# Nanobody mutations against a four helix bundle protein: reasoning from contact to prediction

The target is a four helix bundle protein, and the binder is a nanobody (VHH).

Target sequence: MAETELQVILKSMELAEHTLRLTSNCNHYPKKYRFSLVDKMQNKCLGIYESLMEANRTDIRNYKRDRLELQTKAITYCDEMLFYIELSMKLNIINTKSMEYWSKMVKDIKHMAIAWRKKDKDR

Starting nanobody sequence: EVQLVESGGGLVQPGGSLRLSCAASGGLLAVGTVGWFRQAPGKEREFVAAIAPILGLIAYADSVKGRFTISADNSKNTAYLQMNSLKPEDTAVYYCAKIRGSLASDWGQGTLVTVSS

Predicted complex (target, then binder):
């Protein structure tokens, strides 16, 4: 595993743990959002990790297209997650500082996944 | 404040097994993601495996996939590294650490693993 692939997977693990801690706290996320916004956010951050892990395990020589699709799926989930984080701030669930920190985690993963996909595409 | 303490290192023949432990005095869930790293003589410290203890999310270095298994027992506040099919190339001091982003911190003192005939 190249250093970049390892780092993006580790960051996605950290994102998933951070998201679970924040969205499971009823003092922050009201119960009325549990089966809508919270459920979507938790599923998307886990989907980022799962897609990246599966991409890393997908042989580039024989399954290049499948590997690139998994990387694209992770990138798409990052964009969706950024939307949900911003929505959380607009609904006054989190403050601007929390939104910025959380969004930076996602943006870092997105940037790394785009770079990884570009590298694999050129192979 | 969390302190990480490694144990379980030793001398083992090629093909043998060892289980390393990383005890978290302040609680494993409080640590977050815990990783194992190793440093062979004359080489840079390298990543081996990591586990995020709430969800059990796992990552491995390619050199150990299929041979090493990381796990966590939250009731014992301990992360484990089961090392099977050991090779002389696995000889190193093994450290556990807290992983946050790209940074590893709160390193333990390390435990020596020697794989030799």
């Amino acid at each position: 595993m190249a250093e970049t692939e390892l780092q993006v997977i580790l960051k996605s693990m950290e994102l998933a743990e951070h998201t679970l801690r924040l969205t499971s706290n009823c003092n922050h996320y009201p119960k009325k959002y549990r089966f809508s916004l919270v459920d979507k956010m938790q599923n998307k951050c886990l989907g980022i990790y799962e897609s990246l892990m599966e991409a890393n395990r997908t042989d580039i020589r024989n399954y290049k297209r499948d590997r690139l699709e998994l990387q694209t799926k992770a990138i798409t989930y990052c964009d969706e997650m950024l939307f949900y984080i911003e929505l959380s701030m607009k609904l006054n669930i989190i403050n601007t500082k929390s939104m910025e920190y959380w969004s930076k985690m996602v943006k870092d993963i997105k940037h790394m996944a785009i770079a990884w996909r570009k590298k694999d595409k050129d192979r | 404040e969390v302190q990480l303490v490694e144990s379980g290192g030793g001398l083992v023949q090629p093909g043998g097994s060892l289980r390393l432990s990383c005890a978290a005095s302040g609680g494993l869930l409080a640590v977050g993601t815990v990783g194992w790293f190793r440093q062979a003589p004359g080489k840079e410290r390298e990543f081996v495996a990591a586990i995020a203890p709430i969800l059990g999310l796992i990552a491995y270095a390619d050199s150990v996939k299929g041979r090493f298994t990381i796990s966590a027992d939250n009731s014992k506040n301990t992360a484990y590294l089961q090392m099977n099919s050991l090779k002389p190339e696995d000889t190193a001091v093994y450290y556990c650490a807290k992983i946050r982003g790209s940074l590893a911190s709160d390193w333990g003192q390390g435990t020596l693993v020697t794989v030799s005939s």

Every structure and every effect on binding described here is calculated, not measured. Residues are numbered sequentially along each chain as shown, not by an antibody numbering scheme.

## L57E

The starting design is the first incumbent. Its L57, in CDR2, lies against M13 and Y49 of the target. The mutation L57E replaces this greasy side chain with a negatively charged one of roughly similar length. Does a charge suit this spot?

Prediction: the mutant ranks lower than the incumbent, which stays as it is. The modelled complex is too uncertain to show what E57 touches. A likely reason is that leucine suits the nonpolar side chain of target M13, while a charged group gives up water there and gets little back.

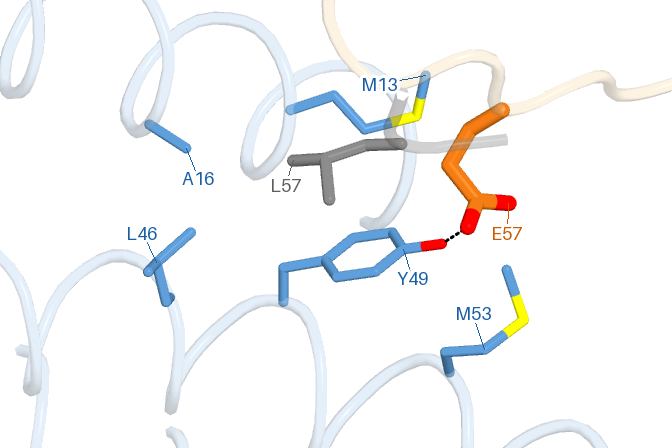
Close-up of L57E, with the old side chain in gray, the new one in orange and target residues M13, A16, L46, Y49 and M53 in blue. Each close-up shows one of several predicted models, with close polar atoms joined by dashes; only those that persist from model to model count as bonds in the text.

## P53K

Binder residue P53, also in CDR2, makes only slight contact with target E17. The mutation P53K puts a long, positively charged side chain near that negative residue. Is the possible charge pairing enough to improve the design?

Prediction: P53K is disfavored by the calculation, and the incumbent is kept. No reliable placement emerges for K53, so there is no sign that it pairs with target E17. Opposite charges nearby would ordinarily be expected to help, and the contacts do not explain why the mutant falls behind.

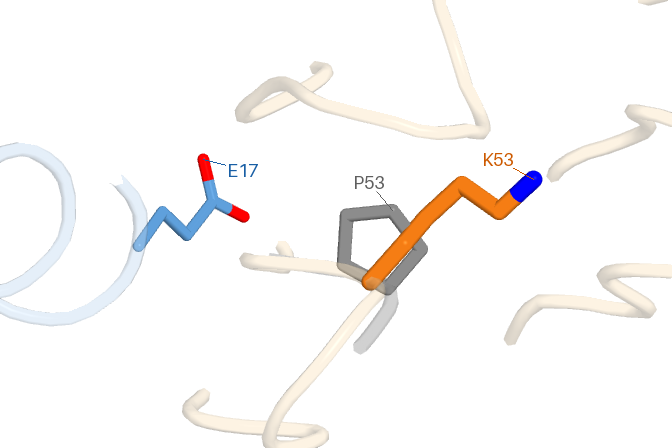
Close-up of P53K, with target residue E17.

## A50M + L57Y

This mutant changes two CDR2 positions of the binder. A50 sits at the edge of the contact, lightly touching target L10 and M13, and A50M gives it a much longer nonpolar side chain. L57 rests on target M13 and Y49, and L57Y gives it an aromatic ring with a hydroxyl group. Can the interface take both larger side chains?

Prediction: binding is expected to be weaker than the incumbent's, so neither mutation is carried forward. The model does not settle on a dependable arrangement for M50 or Y57. Added bulk at two neighboring places may be hard to accommodate, but the pair was tested together, so the drop cannot be assigned to either mutation.

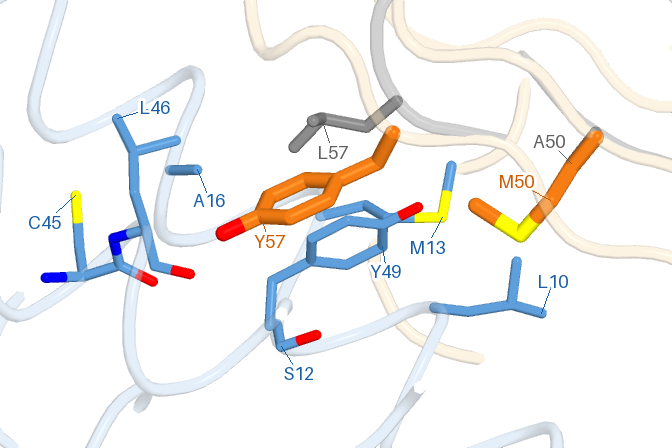
Close-up of A50M and L57Y laid onto the earlier design's pose, with target residues L10, S12, M13, A16, C45, L46 and Y49.

## I58T + L103R

In CDR2, the backbone of binder residue I58 hydrogen-bonds to target Y49. L103, in CDR3, has no lasting contact with the target. I58T brings in a smaller, more polar side chain, and L103R swaps a greasy side chain for a positively charged one. What happens when both become more polar?

Prediction: this mutant is more likely to bind than the incumbent, by the model, and it becomes the new incumbent with both mutations. T58 keeps the backbone hydrogen bond to target Y49, and R103 still finds no steady partner. The listed contacts therefore do not account for the gain, and neither mutation can claim it alone.

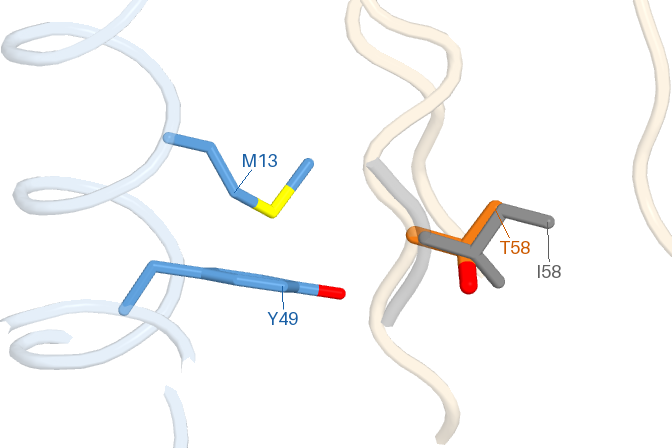
Close-up of I58T, with target residues M13 and Y49.

## L57W

In the incumbent, L57 of CDR2 still lies against target M13 and Y49. The mutation L57W replaces it with tryptophan, the bulkiest of the natural side chains, largely nonpolar and aromatic. Would a broad ring cover these target residues better?

Prediction: the calculation disfavors L57W by a wide margin, and the incumbent is unchanged. W57 has no trustworthy position in the modelled complex. Size is the probable difficulty: tryptophan is nonpolar enough for the neighborhood, but it may need more room than leucine's place offers.

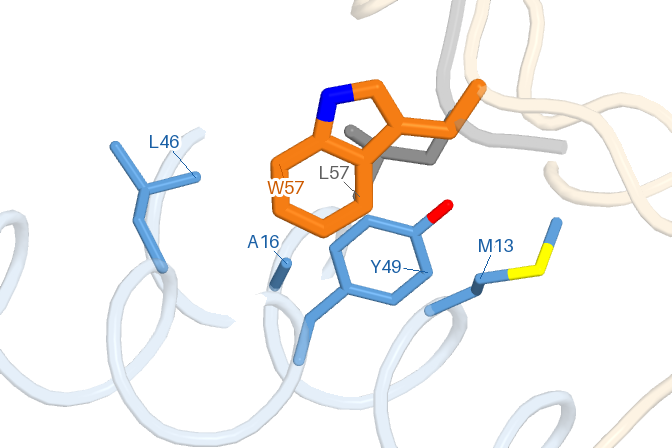
Close-up of L57W, with target residues M13, A16, L46 and Y49.

## L55M

Binder residue L55, in CDR2, presses against target A16 and L20, while its backbone hydrogen-bonds to target E17. The mutation L55M keeps a nonpolar side chain but makes it longer and more flexible. Does the exchange matter?

Prediction: the mutant comes out level with the incumbent, which is retained. M55 still meets target L20 and now reaches L46, but the contact with A16 and the backbone hydrogen bond to E17 are gone. One nonpolar side chain seems able to stand in for the other, with gains and losses roughly offsetting.

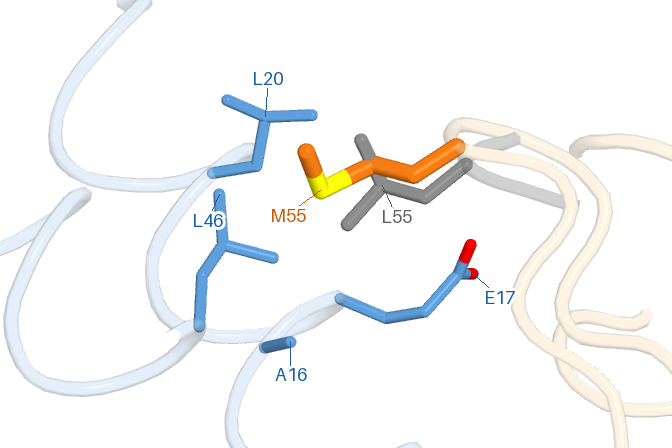
Close-up of L55M, with target residues A16, E17, L20 and L46.

## A59V

A59 sits in CDR2 of the binder, with its small side chain only grazing target L6, I9, L10 and M13. The mutation A59V adds a little nonpolar bulk. Is there space for it, and does it help?

Prediction: A59V ranks far higher than the incumbent and replaces it. V59 nestles among target M1, L6, I9, L10, M13 and M53. Elsewhere, binder I99 gains contact with target L10 as binder F47 loses it. The likely reason is simple: valine offers more greasy surface than alanine to a markedly nonpolar patch of the target.

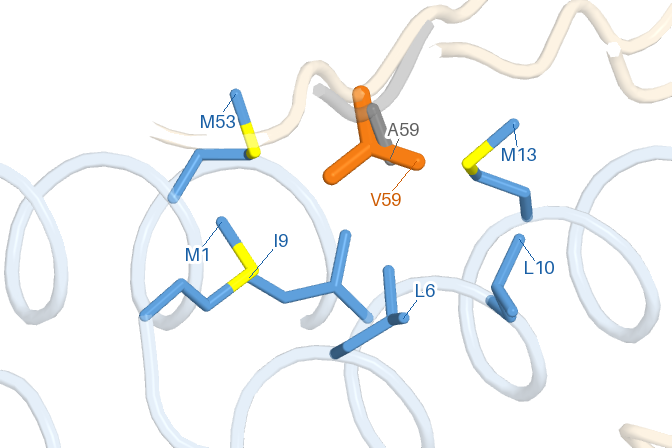
Close-up of A59V, with target residues M1, L6, I9, L10, M13 and M53.

## S102F

Binder residue S102, in CDR3, rests against target Q7 and hydrogen-bonds to both its side chain and its backbone. The mutation S102F exchanges this small polar residue for a large aromatic one. Can ring contact make up for the polar contacts?

Prediction: the mutant is much less likely to bind, by the model, and the incumbent stays. F102 touches target Q7, K11 and M112, but the hydrogen bonds to Q7 are lost, as is the contact between binder I99 and target L10. Phenylalanine's side chain cannot hydrogen-bond as serine's does, which probably hurts beside a polar glutamine.

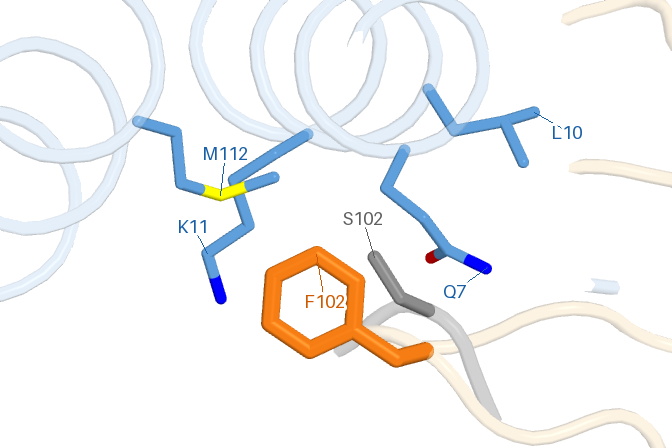
Close-up of S102F, with target residues Q7, L10, K11 and M112.

## A52V + P53V

Both mutations fall in CDR2. Binder residue A52 lies against target M13 and E17, while its neighbor P53 only skims E17. A52V enlarges one side chain, and P53V replaces the rigid proline with valine. Do two valines serve this stretch better?

Prediction: the pair ranks lower, and the incumbent goes forward without it. V52 keeps its contacts with target M13 and E17, but V53 has no steady contact. Nearby, I54 loses its backbone hydrogen bond to E17 and its packing there, and L55 loses its own backbone hydrogen bond to E17. These losses accompany the decline without proving its cause, and the two mutations cannot be separated.

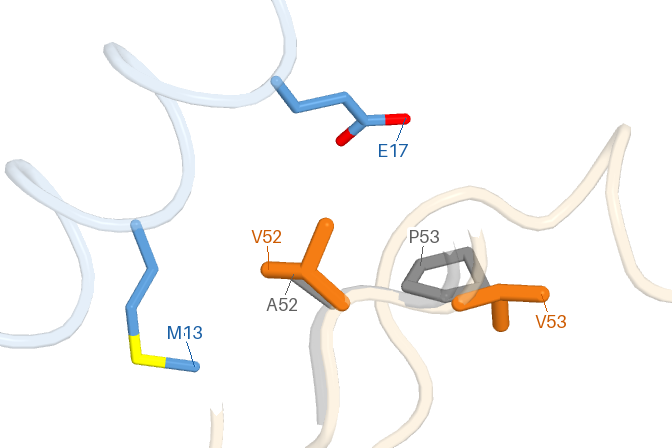
Close-up of A52V and P53V, with target residues M13 and E17.

## I54F + T58V

I54, in CDR2 of the binder, touches target E17 and R21 and hydrogen-bonds to E17 through its backbone. T58, in the same loop, makes a backbone hydrogen bond to target Y49. I54F introduces an aromatic ring, and T58V removes a hydroxyl group while keeping a similar size. Does a greasier loop do better?

Prediction: binding is predicted to be far weaker, so the incumbent is not replaced. F54 and V58 preserve the contacts of the residues they replace, and L55 even gains contact with target E17. The visible loss is in CDR3, where S102 no longer hydrogen-bonds to the side chain of target Q7. That seems a small change for so large a drop, so the cause remains open.

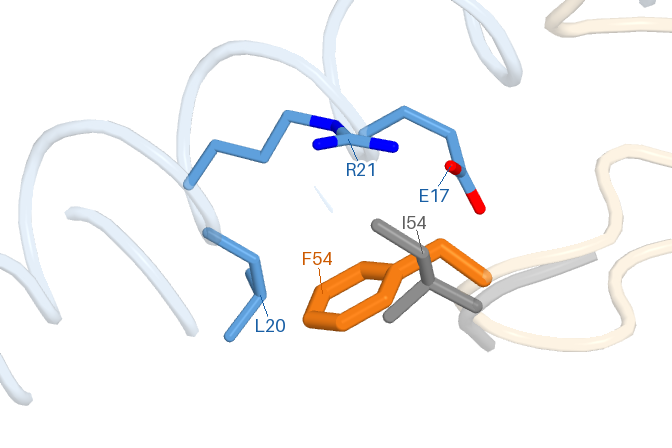
Close-up of I54F, with target residues E17, L20 and R21.

## I99N + G101Q

Two CDR3 positions change here. Binder residue I99 lies against target L10, and the backbone of G101 hydrogen-bonds to target E14. I99N turns a greasy side chain polar, while G101Q adds a sizable polar side chain where there was none. Can CDR3 absorb both?

Prediction: the calculation strongly disfavors this mutant, and the incumbent holds its place. Neither N99 nor Q101 can be located with confidence. Asparagine is a poor match for the nonpolar side chain of target L10, which may contribute, but the share of each mutation is unknown.

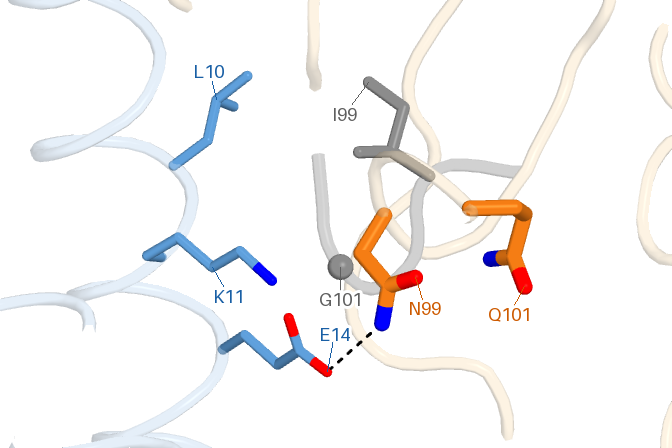
Close-up of I99N and G101Q, with target residues L10, K11 and E14.

## A52L

Binder residue A52, in CDR2, touches target M13 and E17 with a small side chain. The mutation A52L, made alone, extends that side chain while keeping it nonpolar. Does the extra length pay off?

Prediction: A52L ranks higher and becomes the new incumbent. L52 stays against target M13 and E17. I54 moves its contact from E17 to L20, and the backbone hydrogen bonds of I54 and L55 to E17 disappear. In CDR3, binder R100 forms a salt bridge with target E14. More nonpolar surface beside M13 and this new pairing of opposite charges plausibly outweigh the losses.

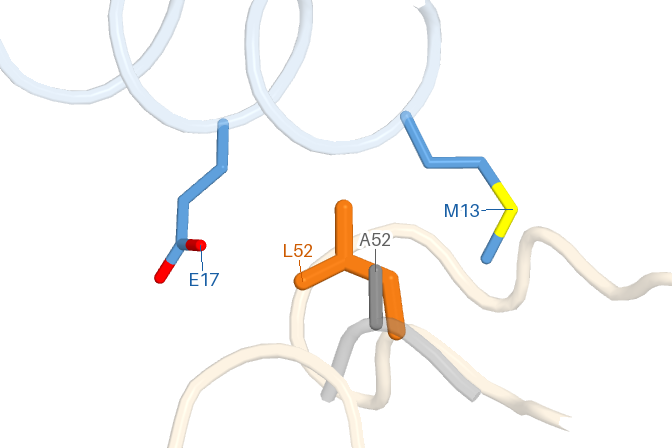
Close-up of A52L, with target residues M13 and E17.

## L57F + G101L

In the new incumbent, CDR2 residue L57 contacts target M13, L46 and Y49, and CDR3 residue G101 makes a backbone hydrogen bond to target E14. L57F brings in an aromatic ring, and G101L gives the glycine position a bulky side chain. Is more greasy surface welcome at both?

Prediction: the mutant ranks far lower, and the incumbent remains. F57 keeps the old contacts and adds target A16, L101 retains the backbone hydrogen bond, and the backbone of S102 gains one to E14. However, the salt bridge between binder R100 and target E14 is lost. Losing that charge pairing may matter, though the test does not show which mutation is responsible.

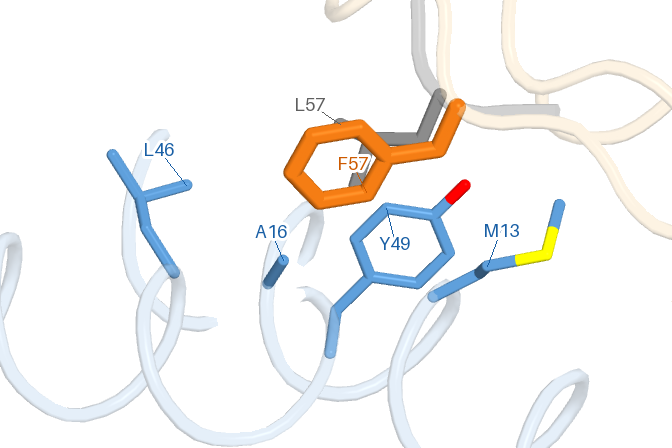
Close-up of L57F, with target residues M13, A16, L46 and Y49.

## L55N

CDR2 residue L55 of the binder lies against target A16 and L20. The mutation L55N puts a shorter, polar side chain there. Will the site tolerate polarity?

Prediction: binding is modelled as much weaker, and the incumbent is kept. N55 still touches target L20 but loses A16. I54 shifts from L20 to R21, and binder K65 gives up its hydrogen bond to target N56 and ends up near target R57, which carries the same charge. Polarity is the likely root of the trouble, since asparagine has little to offer nonpolar neighbors such as A16 and L20.

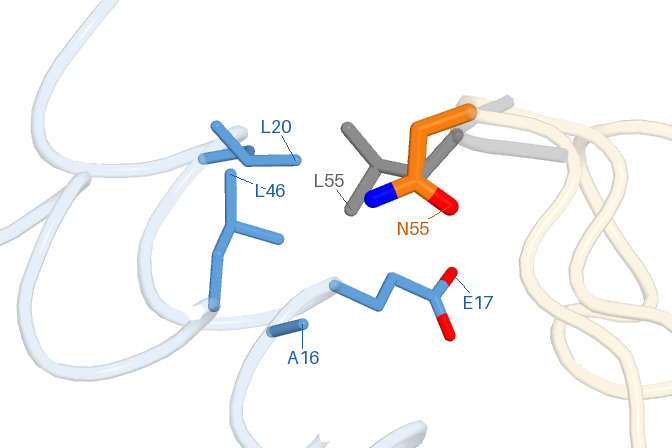
Close-up of L55N, with target residues A16, E17, L20 and L46.

## L52I + V59L

Both of these CDR2 residues have nonpolar contacts. Binder L52 touches target M13 and E17, and V59 sits among M1, L6, I9, L10, M13 and M53. L52I changes the shape of a side chain but not its size, while V59L makes one larger. Are greasy side chains interchangeable here?

Prediction: the mutant is far less likely to bind, by the model, and the incumbent is unchanged. The positions of I52 and L59 are too uncertain to interpret. Since both mutations preserve nonpolar character, shape or size may be what matters, but the pair does not reveal at which position.

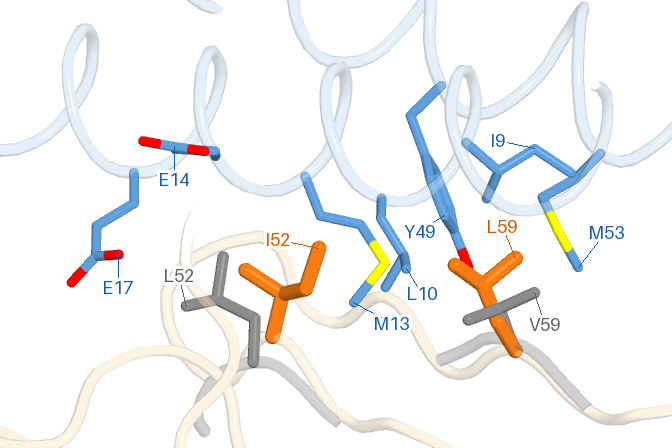
Close-up of L52I and V59L laid onto the earlier design's pose, with target residues I9, L10, M13, E14, E17, Y49 and M53.

## G32T + R100G

Binder residue G32, in CDR1, lies just within reach of target E17, and R100, in CDR3, forms a salt bridge with target E14. G32T adds a small polar side chain, and R100G removes a long charged one. Can new contact through CDR1 balance the change in CDR3?

Prediction: this combination falls far below the incumbent, which stays. T32 hydrogen-bonds to target R21, V31 takes over the backbone hydrogen bond to R21 that L29 had made, and T33 gains contacts with M13 and E17. Meanwhile the salt bridge vanishes, L52 loses M13, and K65 loses its hydrogen bond to N56. Glycine cannot replace arginine's charge, a probable part of the cost, though G32T may add to it.

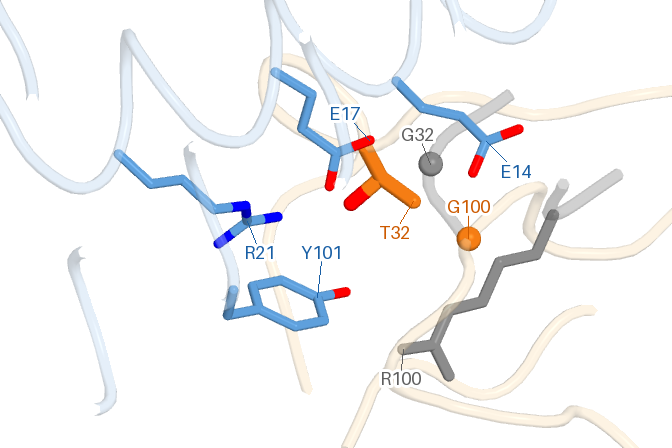
Close-up of G32T and R100G, with target residues E14, E17, R21 and Y101.

## L57V

The incumbent's L57, in CDR2, touches target M13, L46 and Y49. The mutation L57V trims the side chain slightly and leaves it nonpolar. Is a shorter greasy residue sufficient?

Prediction: L57V is heavily disfavored by the calculation, and the incumbent carries on. V57 still meets target M13 and Y49 but no longer L46. The smaller side chain probably leaves part of the space beside L46 unfilled, though the size of the drop is more than this one lost contact clearly explains.

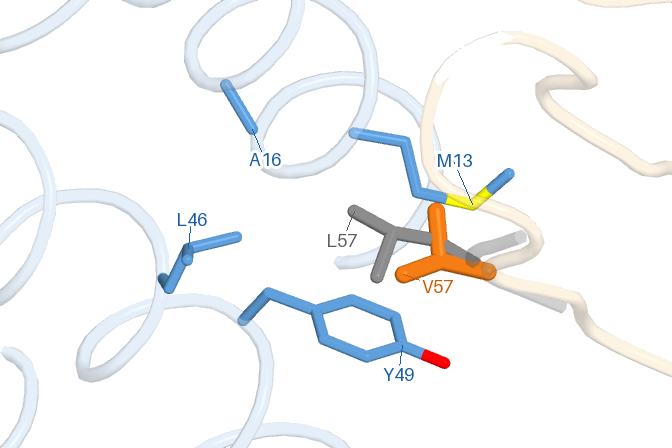
Close-up of L57V, with target residues M13, A16, L46 and Y49.

## I51M

Binder residue I51, in CDR2, comes only marginally close to target M13. The mutation I51M exchanges a branched nonpolar side chain for a longer, flexible one. Does it matter at so light a contact?

Prediction: the model sees essentially no difference, and the incumbent is retained. M51 has the same marginal contact with target M13 as I51 did. With nonpolar character preserved and little contact at stake, a near tie is unsurprising.

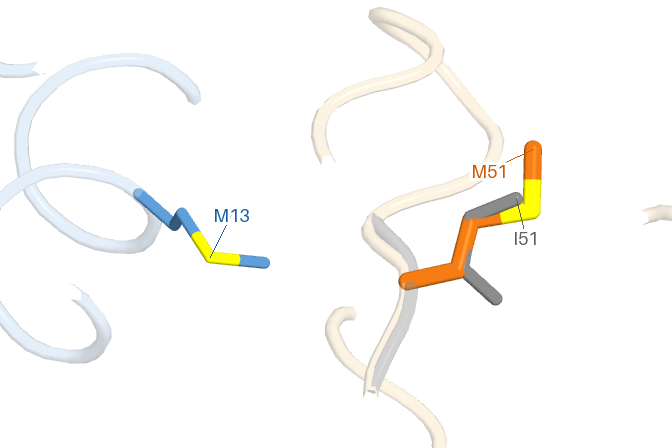
Close-up of I51M, with target residue M13.

## The final design

The best design overall carries I58T + L103R + A59V + A52L, and its predicted binding is far stronger than that of the starting nanobody.

Final nanobody sequence: EVQLVESGGGLVQPGGSLRLSCAASGGLLAVGTVGWFRQAPGKEREFVAAILPILGLTVYADSVKGRFTISADNSKNTAYLQMNSLKPEDTAVYYCAKIRGSRASDWGQGTLVTVSS

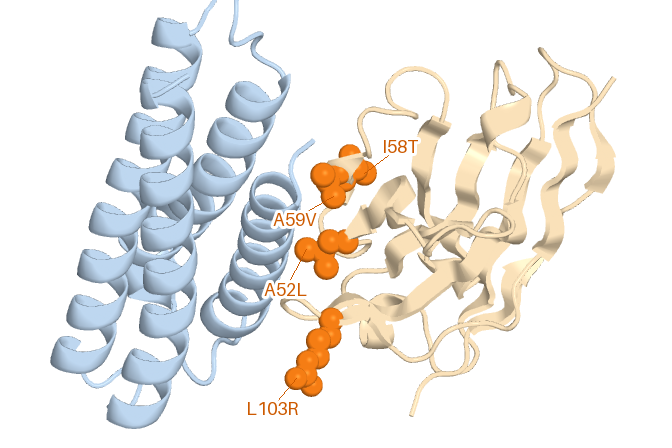
The whole final complex, with the target in pale blue, the binder in pale orange and the side chains that differ from the start as orange spheres.

## What this target wants from a binder

The predictions favor a nonpolar CDR2 set against the target's helices. At position 59, valine is clearly preferred to alanine among target M1, L6, I9, L10, M13 and M53. At 52, leucine improves on alanine beside M13 and E17. Valine at 52 and isoleucine at 52 appear only in weaker pairs, as does leucine at 59, so those alternatives are not judged on their own.

Position 57 is the most exacting. Leucine fits near M13, L46 and Y49, while glutamate, tryptophan and valine each rank lower alone, and tyrosine and phenylalanine do so in pairs. A mid-sized nonpolar side chain is favored there, without charge or a large change in bulk. Position 55, near A16 and L20, accepts leucine or methionine but not asparagine. Position 51 takes isoleucine or methionine equally well.

CDR3 has a more polar task. Serine at 102 suits target Q7, and phenylalanine does not. Arginine at 100 can pair with target E14, so keeping its positive charge is sensible, though its removal was tested only alongside G32T. Isoleucine at 99 meets L10, and glycine at 101 offers a backbone hydrogen bond to E14; both are best left alone, with the caution that their replacements were tested only in combinations.

Some preferences lack an explanation. Threonine at 58 and arginine at 103 help as a pair without new contacts, and lysine at 53 gains nothing evident from nearby E17. The broad advice is to match greasy side chains to the nonpolar patch in size as well as character, keep the polar contacts to Q7 and E14, and avoid placing charge or excess bulk at position 57.